# Interface mutations in a minibinder against nucleoid-associated protein DCP37_15545

The target was the bacterial nucleoid-associated protein DCP37_15545.

Target sequence: MMNRKMMRQAQQLQKKMADLQTELETATVEATAGGGMITVVVTGKMTVESINIDPEVVSADDVEILQDLVLAAVNEGLNKAQEMVSSRMGALTGGLNIPGLM

Starting binder sequence: SRRDRQPVLRLIRAFQRPIRQDERAGDDADHQQMLRILRNILSRAQQIDRWKVAADQIRGPIRAYKHRGVPYYLRRAARGDGDALMAAQAAMAV

Co-folded model of the target and the binder:
């Protein structure tokens, strides 16, 4: 038979996990490249929400450079999003105390 | 080992052990509710782990340049763009 303390703590963990998942779906990070010429916004579920490109960096003679800057911004955005997920998950697990688990 | 998702998975597995030990009581409403809660926690933790792993797969073969933007301004400066040279120098100072 489960005691009521274990049930409450399991329900608390369930709520915290549900809240974290919901927060990560809408949480965003921003990354830039080219001194701010490229700005990328990435969500906690690793979707690219937006890319802003300064028209000054757009040139038919320099397409390879534009491609490099976009790649750099997207990669940095994914790095930051992964760091945000890891930090928030670590905060959730670092605060958990589940008596009776032992 | 690293500070990753393993601590969450270990906690979820530890919850499952008591439920497996009380399998005969699995028809009890409280035990059924506990099983639903633990499975839900595991499912959500697995989804968050999948998001994190997806970022590693996308990023894996591509690395950010050490001085973001410096190659861009240097290429423009090599073509005679004086404003790009000043911007490259400023980017290298960061």
């Amino acid at each position: 038979m489960m005691n009521r303390k274990m049930m409450r703590q399991a329900q608390q963990l369930q709520k915290k996990m549900a809240d974290l998942q919901t927060e990560l779906e809408t949480a965003t990070v921003e990354a830039t490249a080219g001194g701010g010429m490229i700005t990328v916004v990435v969500t906690g579920k690793m979707t690219v929400e937006s890319i802003n490109i300064d028209p000054e960096v757009v040139s038919a003679d320099d397409v390879e450079i534009l491609q490099d800057l976009v790649l750099a911004a997207v990669n940095e955005g994914l790095n930051k999003a992964q760091e945000m997920v890891s930090s928030r998950m670590g905060a959730l697990t670092g605060g958990l105390n589940i008596p009776g688990l032992m | 080992s690293r500070r990753d998702r393993q601590p969450v998975l270990r906690l979820i597995r530890a919850f499952q052990r008591p439920i497996r030990q009380d399998e005969r009581a699995g028809d009890d409403a409280d035990h059924q509710q506990m099983l639903r809660i633990l499975r839900n926690i595991l499912s959500r933790a697995q989804q968050i782990d999948r998001w994190k792993v997806a970022a590693d797969q996308i990023r894996g073969p591509i690395r950010a340049y050490k001085h973001r933007g410096v190659p861009y301004y240097l290429r423009r400066a090599a073509r005679g763009d004086g404003d790009a040279l000043m911007a490259a120098q400023a980017a290298m100072a960061v």

All structures and binding outcomes described here were predicted by computation, and none was measured.

## Contacts along binder helices 1 and 2

Round 1 changed V to L at position 8, L to Y at position 11 and I to Y at position 37, and the target was predicted to be held far more weakly. Binder V8 had rested against target M17 and M89, L11 had grazed target L96, I98 and L101, and I37 had met target A10, Q11 and Q14. The variant could not be placed reliably, so crowding by the larger side chains was only a possible explanation. The starting design remained the current lead.

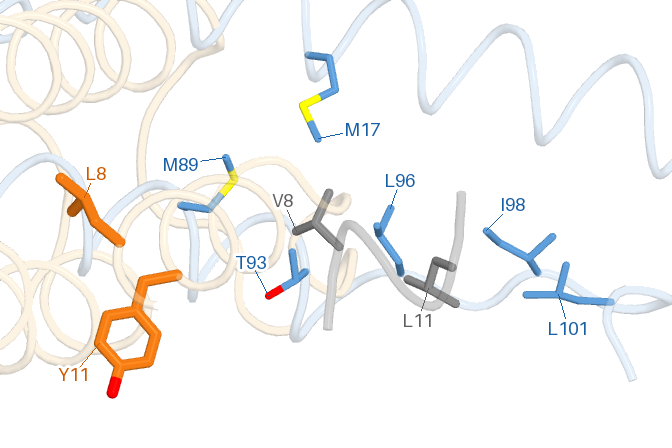
Mutations V to L at position 8 and L to Y at position 11, overlaid on the earlier pose, with old side chains gray, new ones orange, and target M17, M89, T93, L96, I98 and L101 blue. In every panel, a dashed line is a polar contact in that particular model; some don't hold up in repeat predictions, and the text doesn't count them.

Round 2 paired K to L at position 52 with R to E at position 68, and far outperformed the current lead in predicted binding. Binder L52 kept the backbone hydrogen bond to target Q82 and traded lysine's bond to target S86 for packing against Q82 and V85. Position 68 moved from target E76 to A72, and binder S1 and D4 gained contacts around target Q82. Leucine plausibly suited the nonpolar V85, although neither mutation was isolated here. Both were carried forward.

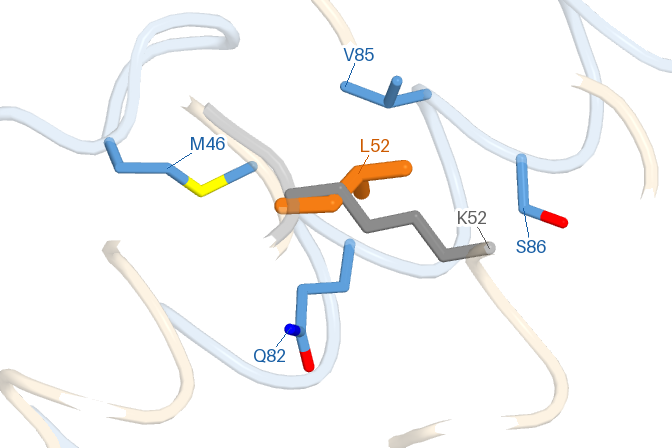
Mutation K to L at position 52, beside target M46, Q82, V85 and S86.

Round 3 introduced L to V at position 11, M to F at position 34 and R to F at position 75, a variant expected to come out about level with the current lead if tested. Binder F34 covered the same target residues as methionine: M2, M6, M7 and A10. V11 lost leucine's firm contact with target M17 and T93, while F75 exchanged a salt bridge to target D62 for packing on V57 and L69. These effects may have cancelled, and none of the mutations was kept.

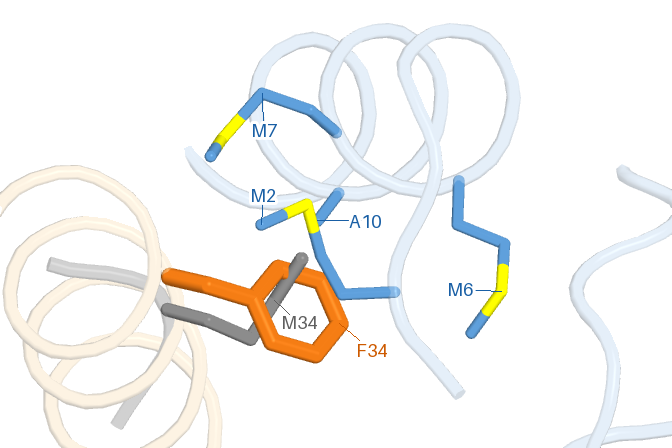
Mutation M to F at position 34, among target M2, M6, M7 and A10.

Round 4 changed only F to L at position 15, and the variant was expected to bind more tightly than the current lead. Phenylalanine had lain against target L13 and L101, whereas leucine only brushed L101, and binder A14 lost its contact with target M102. The contacts did not explain the gain. L15 was carried forward.

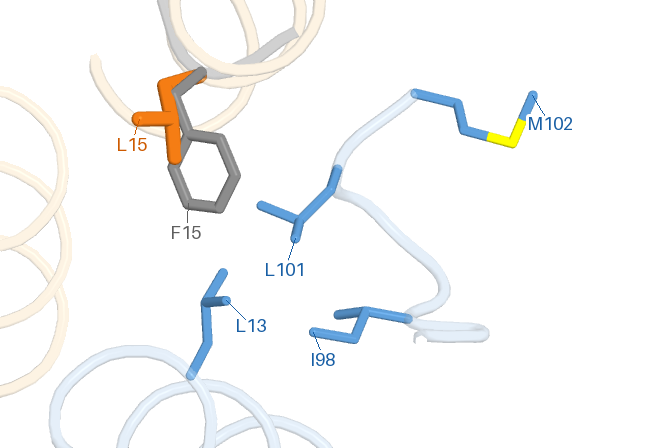
Mutation F to L at position 15, near target L13, I98, L101 and M102.

In round 5, V to A at position 8 with R to W at position 76 was computed to be roughly neutral for binding. Alanine scarcely reached target M89, which valine had contacted. Tryptophan replaced a salt bridge to target E56 with nonpolar contact on M37 and V57, perhaps compensating for the losses. The current lead was unchanged.

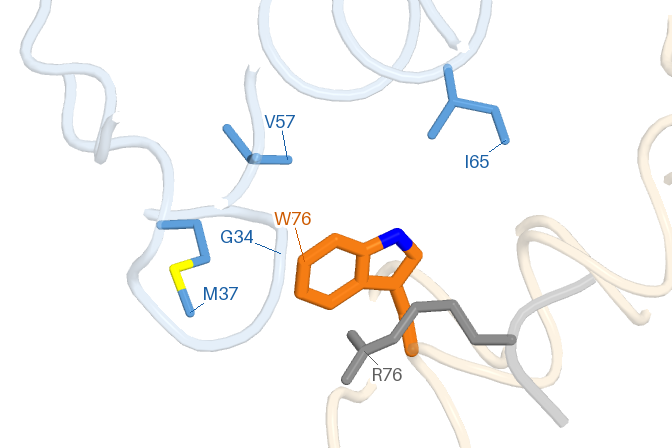
Mutation R to W at position 76, with the old binder overlaid on the new pose near target G34, M37, V57 and I65.

The round 6 variant, D to H at position 4 with H to N at position 31, was modelled as about equivalent to the current lead. Binder H4 retained the backbone hydrogen bond to target S86 and gained a bond to Q82, but no longer packed against E83 or S86. Binder N31 largely withdrew from target M2, suggesting that histidine's contact there was not essential. Neither mutation was retained.

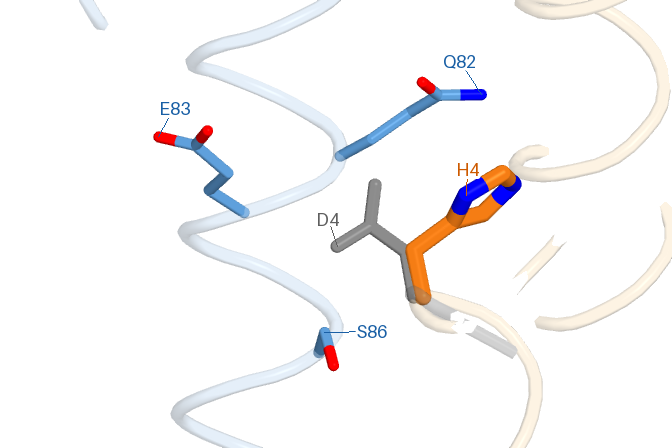
Mutation D to H at position 4, beside target Q82, E83 and S86.

With R to M at position 44 and Y to V at position 72 in round 7, the target was predicted to be held about as tightly as before. Methionine lost arginine's hydrogen bond to target Q21 but still lay along M17, A18 and Q21, so a long side chain may have mattered more than charge. Valine gave up tyrosine's contacts with target V57 and I65. The pair was set aside.

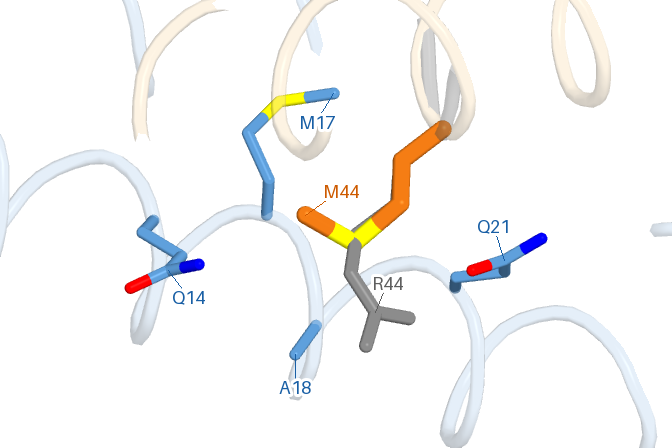
Mutation R to M at position 44, against target Q14, M17, A18 and Q21.

## The nonpolar face of binder helix 2

Round 8 combined I to Y at position 37, I to A at position 41 and A to Y at position 55, and underperformed the current lead in predicted binding. Binder Y37 added contact with target M7 and a hydrogen bond to Q11, while binder A41 kept target L13 but exchanged Q14 for M17. Y55 met target M46 and L78 without alanine's contact with Q82. The pose shifted, and binder R59 lost its hydrogen bond to target N79. Redistributing bulk along the helix may have disturbed its seating, and the set was dropped.

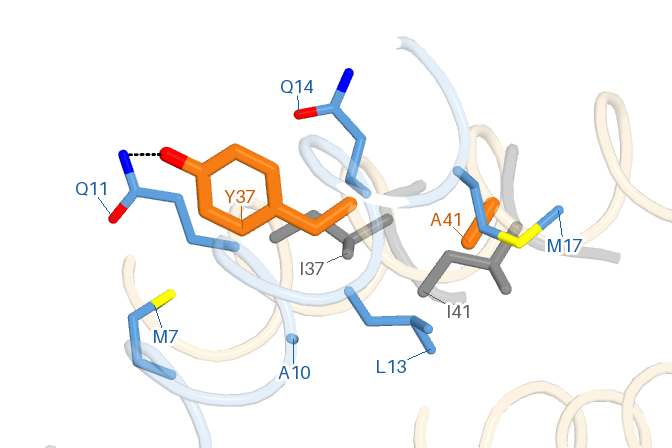
Mutations I to Y at position 37 and I to A at position 41, facing target M7, A10, Q11, L13, Q14 and M17.

Round 9 changed M to P at position 34 and A to L at position 55, and was expected to fall far behind the current lead in a binding test. Proline kept target M2 and M7 but lost M6 and A10, and leucine lost target M46. The binder shifted, breaking the hydrogen bond from its D56 to target Q82. Proline lacks the backbone NH that supports a helix, and leucine may have crowded a site suited to alanine, so either could have been responsible. Neither was kept.

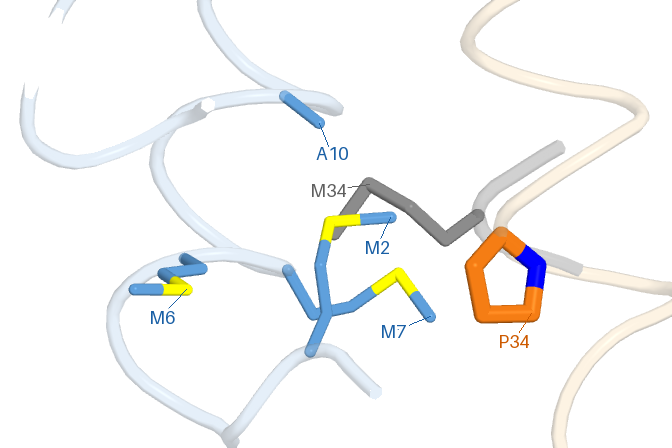
Mutation M to P at position 34, beside target M2, M6, M7 and A10.

## The target's acidic patch and the surface around its Q82

After D to R at position 83 in round 10, the binder was expected to bind about as tightly as the current lead. On helix 3, aspartate had made no lasting contact, and arginine only skimmed target E56, V58, S59 and D62. Binder R76 switched its salt bridge from target E56 to D62, which also lay near the like-charged binder D81. The new positive charge was apparently too loosely engaged to help, and it was not adopted in this round.

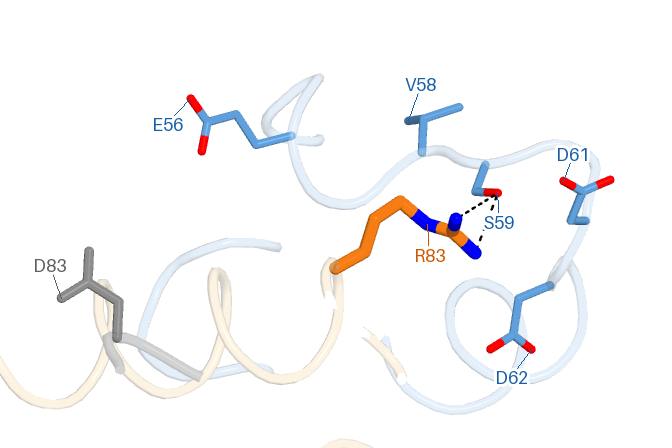
Mutation D to R at position 83, with the old binder overlaid on the new pose near target E56, V58, S59, D61 and D62.

In round 11, A to P at position 64 with E to R at position 68 was predicted to be essentially neutral. Binder position 64 had no persistent target contact in either form. Glutamate at 68 had only grazed target D68, L69 and A72, whereas arginine formed a salt bridge with target E64. Any benefit may have been offset by helix strain from proline or by binder Y72 losing target I65. The current lead stayed in place.

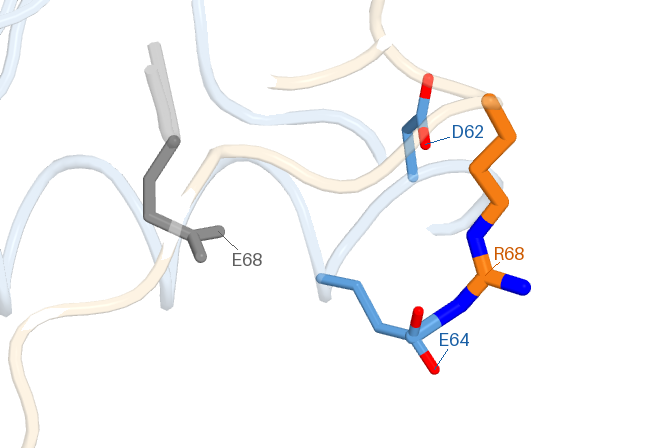
Mutation E to R at position 68, with the old binder overlaid on the new pose near target D62 and E64.

The round 12 variant carried Q to A at position 47, A to W at position 55 and R to Q at position 59, and was modelled as a weaker binder than the current lead. Position 47 remained marginal, and tryptophan reached target N75 instead of M46 in a shifted pose. Binder R59 had hydrogen-bonded to target N79 and Q82 and leaned on N75 and L78, but glutamine maintained none of this. The lost bonds and the bulk at 55 were both plausible causes, and the set was discarded.

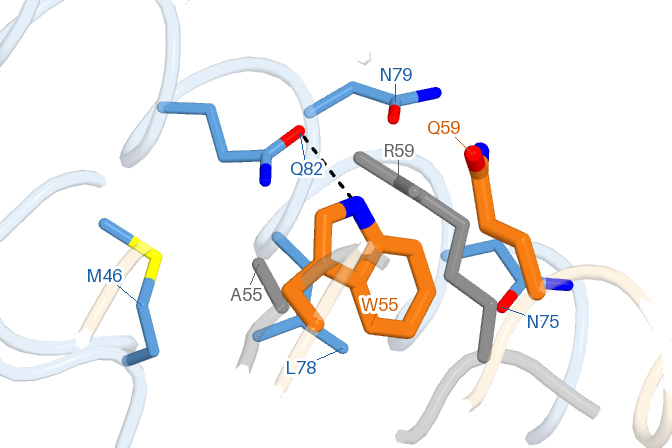
Mutations A to W at position 55 and R to Q at position 59, facing target M46, N75, L78, N79 and Q82.

With D to L at position 4 and Y to Q at position 73 in round 13, the predicted hold on the target was about the same. Leucine reproduced aspartate's contacts with target Q82, E83 and S86, including the backbone hydrogen bond. Glutamine lost tyrosine's packing and hydrogen bond at target G34, which appeared dispensable in this pose. Neither mutation was carried forward.

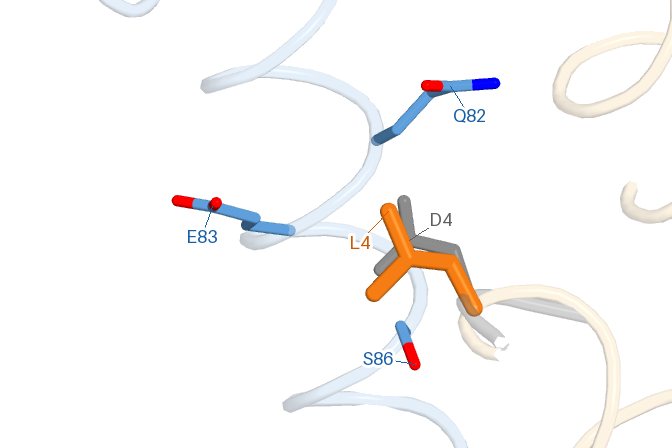
Mutation D to L at position 4, against target Q82, E83 and S86.

Round 14 combined K to L at position 66, G to R at position 69 and D to R at position 83, and outperformed the current lead in computed binding. These positions had previously made little or no contact. In a shifted pose, binder L66 settled against target D68, L71 and A72, R69 formed salt bridges with target E64 and D68, and R83 hydrogen-bonded to the backbone of target E56 and V57. Because R83 alone had been neutral, the gain probably required one or both of the other mutations, which supplied nonpolar packing and complementary charge. All three were carried forward.

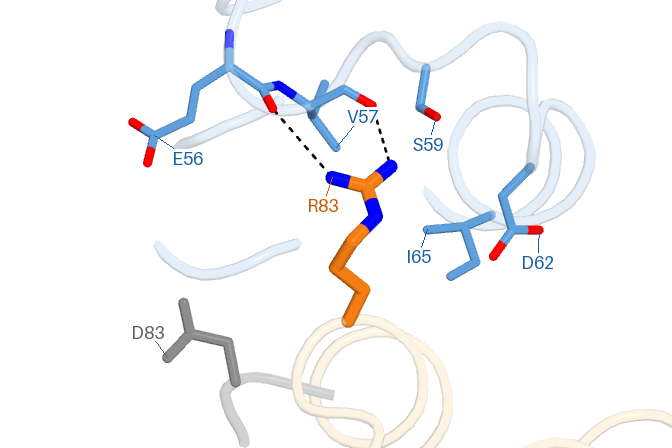
Mutation D to R at position 83, with the old binder overlaid on the new pose near target E56, V57, S59, D62 and I65.

Round 15 changed R to T at position 2 and D to Q at position 4, and was expected to leave binding about as tight as in the current lead. Threonine lost arginine's hydrogen bonds to target N79 and Q82, while glutamine added bonds to target N79 and E83. One set of polar contacts seemed to substitute for the other, and the pair was not kept.

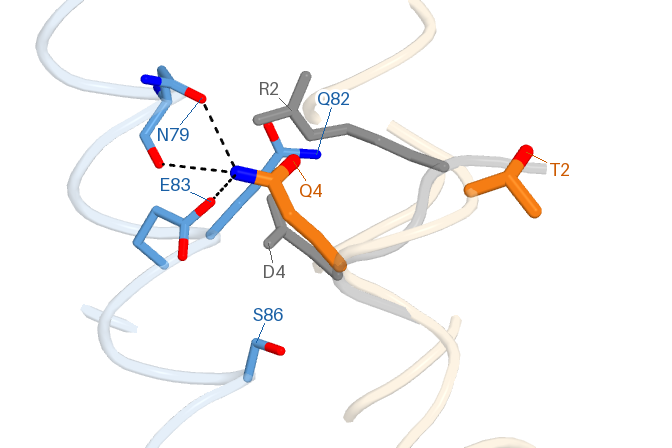
Mutations R to T at position 2 and D to Q at position 4, near target N79, Q82, E83 and S86.

In round 16, R to E at position 83 was predicted to be highly detrimental to binding. Glutamate could not donate arginine's hydrogen bonds to the backbone of target E56 and V57, and it found no stable partner. Farther away, binder A55 and R59 also lost packing. Repulsion from the acidic patch probably contributed, but aspartate had matched arginine in round 10, so the penalty seemed specific to the arrangement adopted with L66 and R69. R83 was retained.

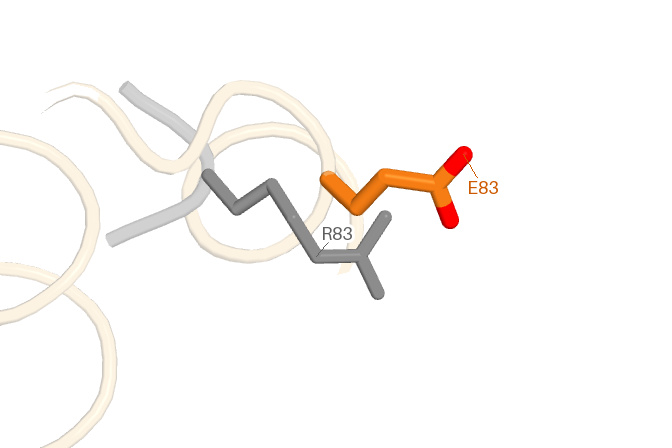
Mutation R to E at position 83, with the old binder overlaid on the new pose and no target residues drawn.

## The interface as a whole

The round 14 design ranked best overall, with predicted binding far better than the start. It carried L15, L52, L66, E68, R69 and R83 in place of the starting residues.

Final binder sequence: SRRDRQPVLRLIRALQRPIRQDERAGDDADHQQMLRILRNILSRAQQIDRWLVAADQIRGPIRAYLHERVPYYLRRAARGDGRALMAAQAAMAV

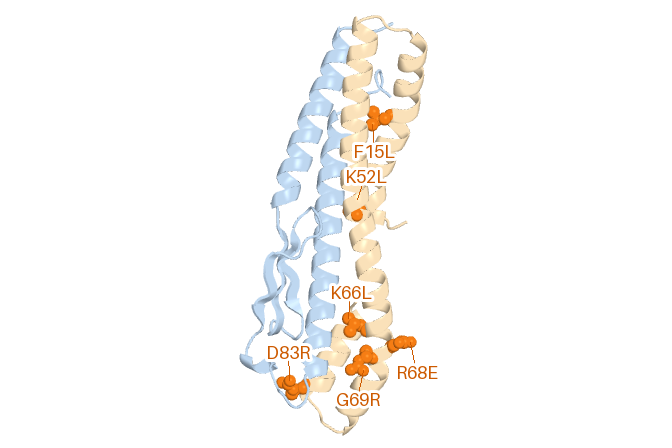
The whole final complex, with the target pale blue, the binder pale orange and side chains that differ from the start as orange spheres.

The predictions favored a long helix 2 with a largely nonpolar face. Binder M34, I37 and I41 covered the target's N-terminal helix, and I48, W51, L52 and A55 continued across target L24, M46, L78, V85 and M89. Binder D56 and R59 supplied hydrogen bonds around target N79 and Q82. On helix 1, leucine was preferred to phenylalanine at position 15. Near the target's acidic stretch from E56 to D68, the favored combination was leucine at 66 with arginines at 69 and 83.

Binder position 4 accepted varied side chains, and variants with phenylalanine at 34 or methionine at 44 held level. The predictions argued most directly against glutamate at 83 once L66 and R69 were present. They also disfavored every variant that enlarged A55 or placed tyrosine at 37, along with those that enlarged 8 and 11, put proline at 34, shortened I41 or replaced R59, although each of these was seen only alongside other mutations.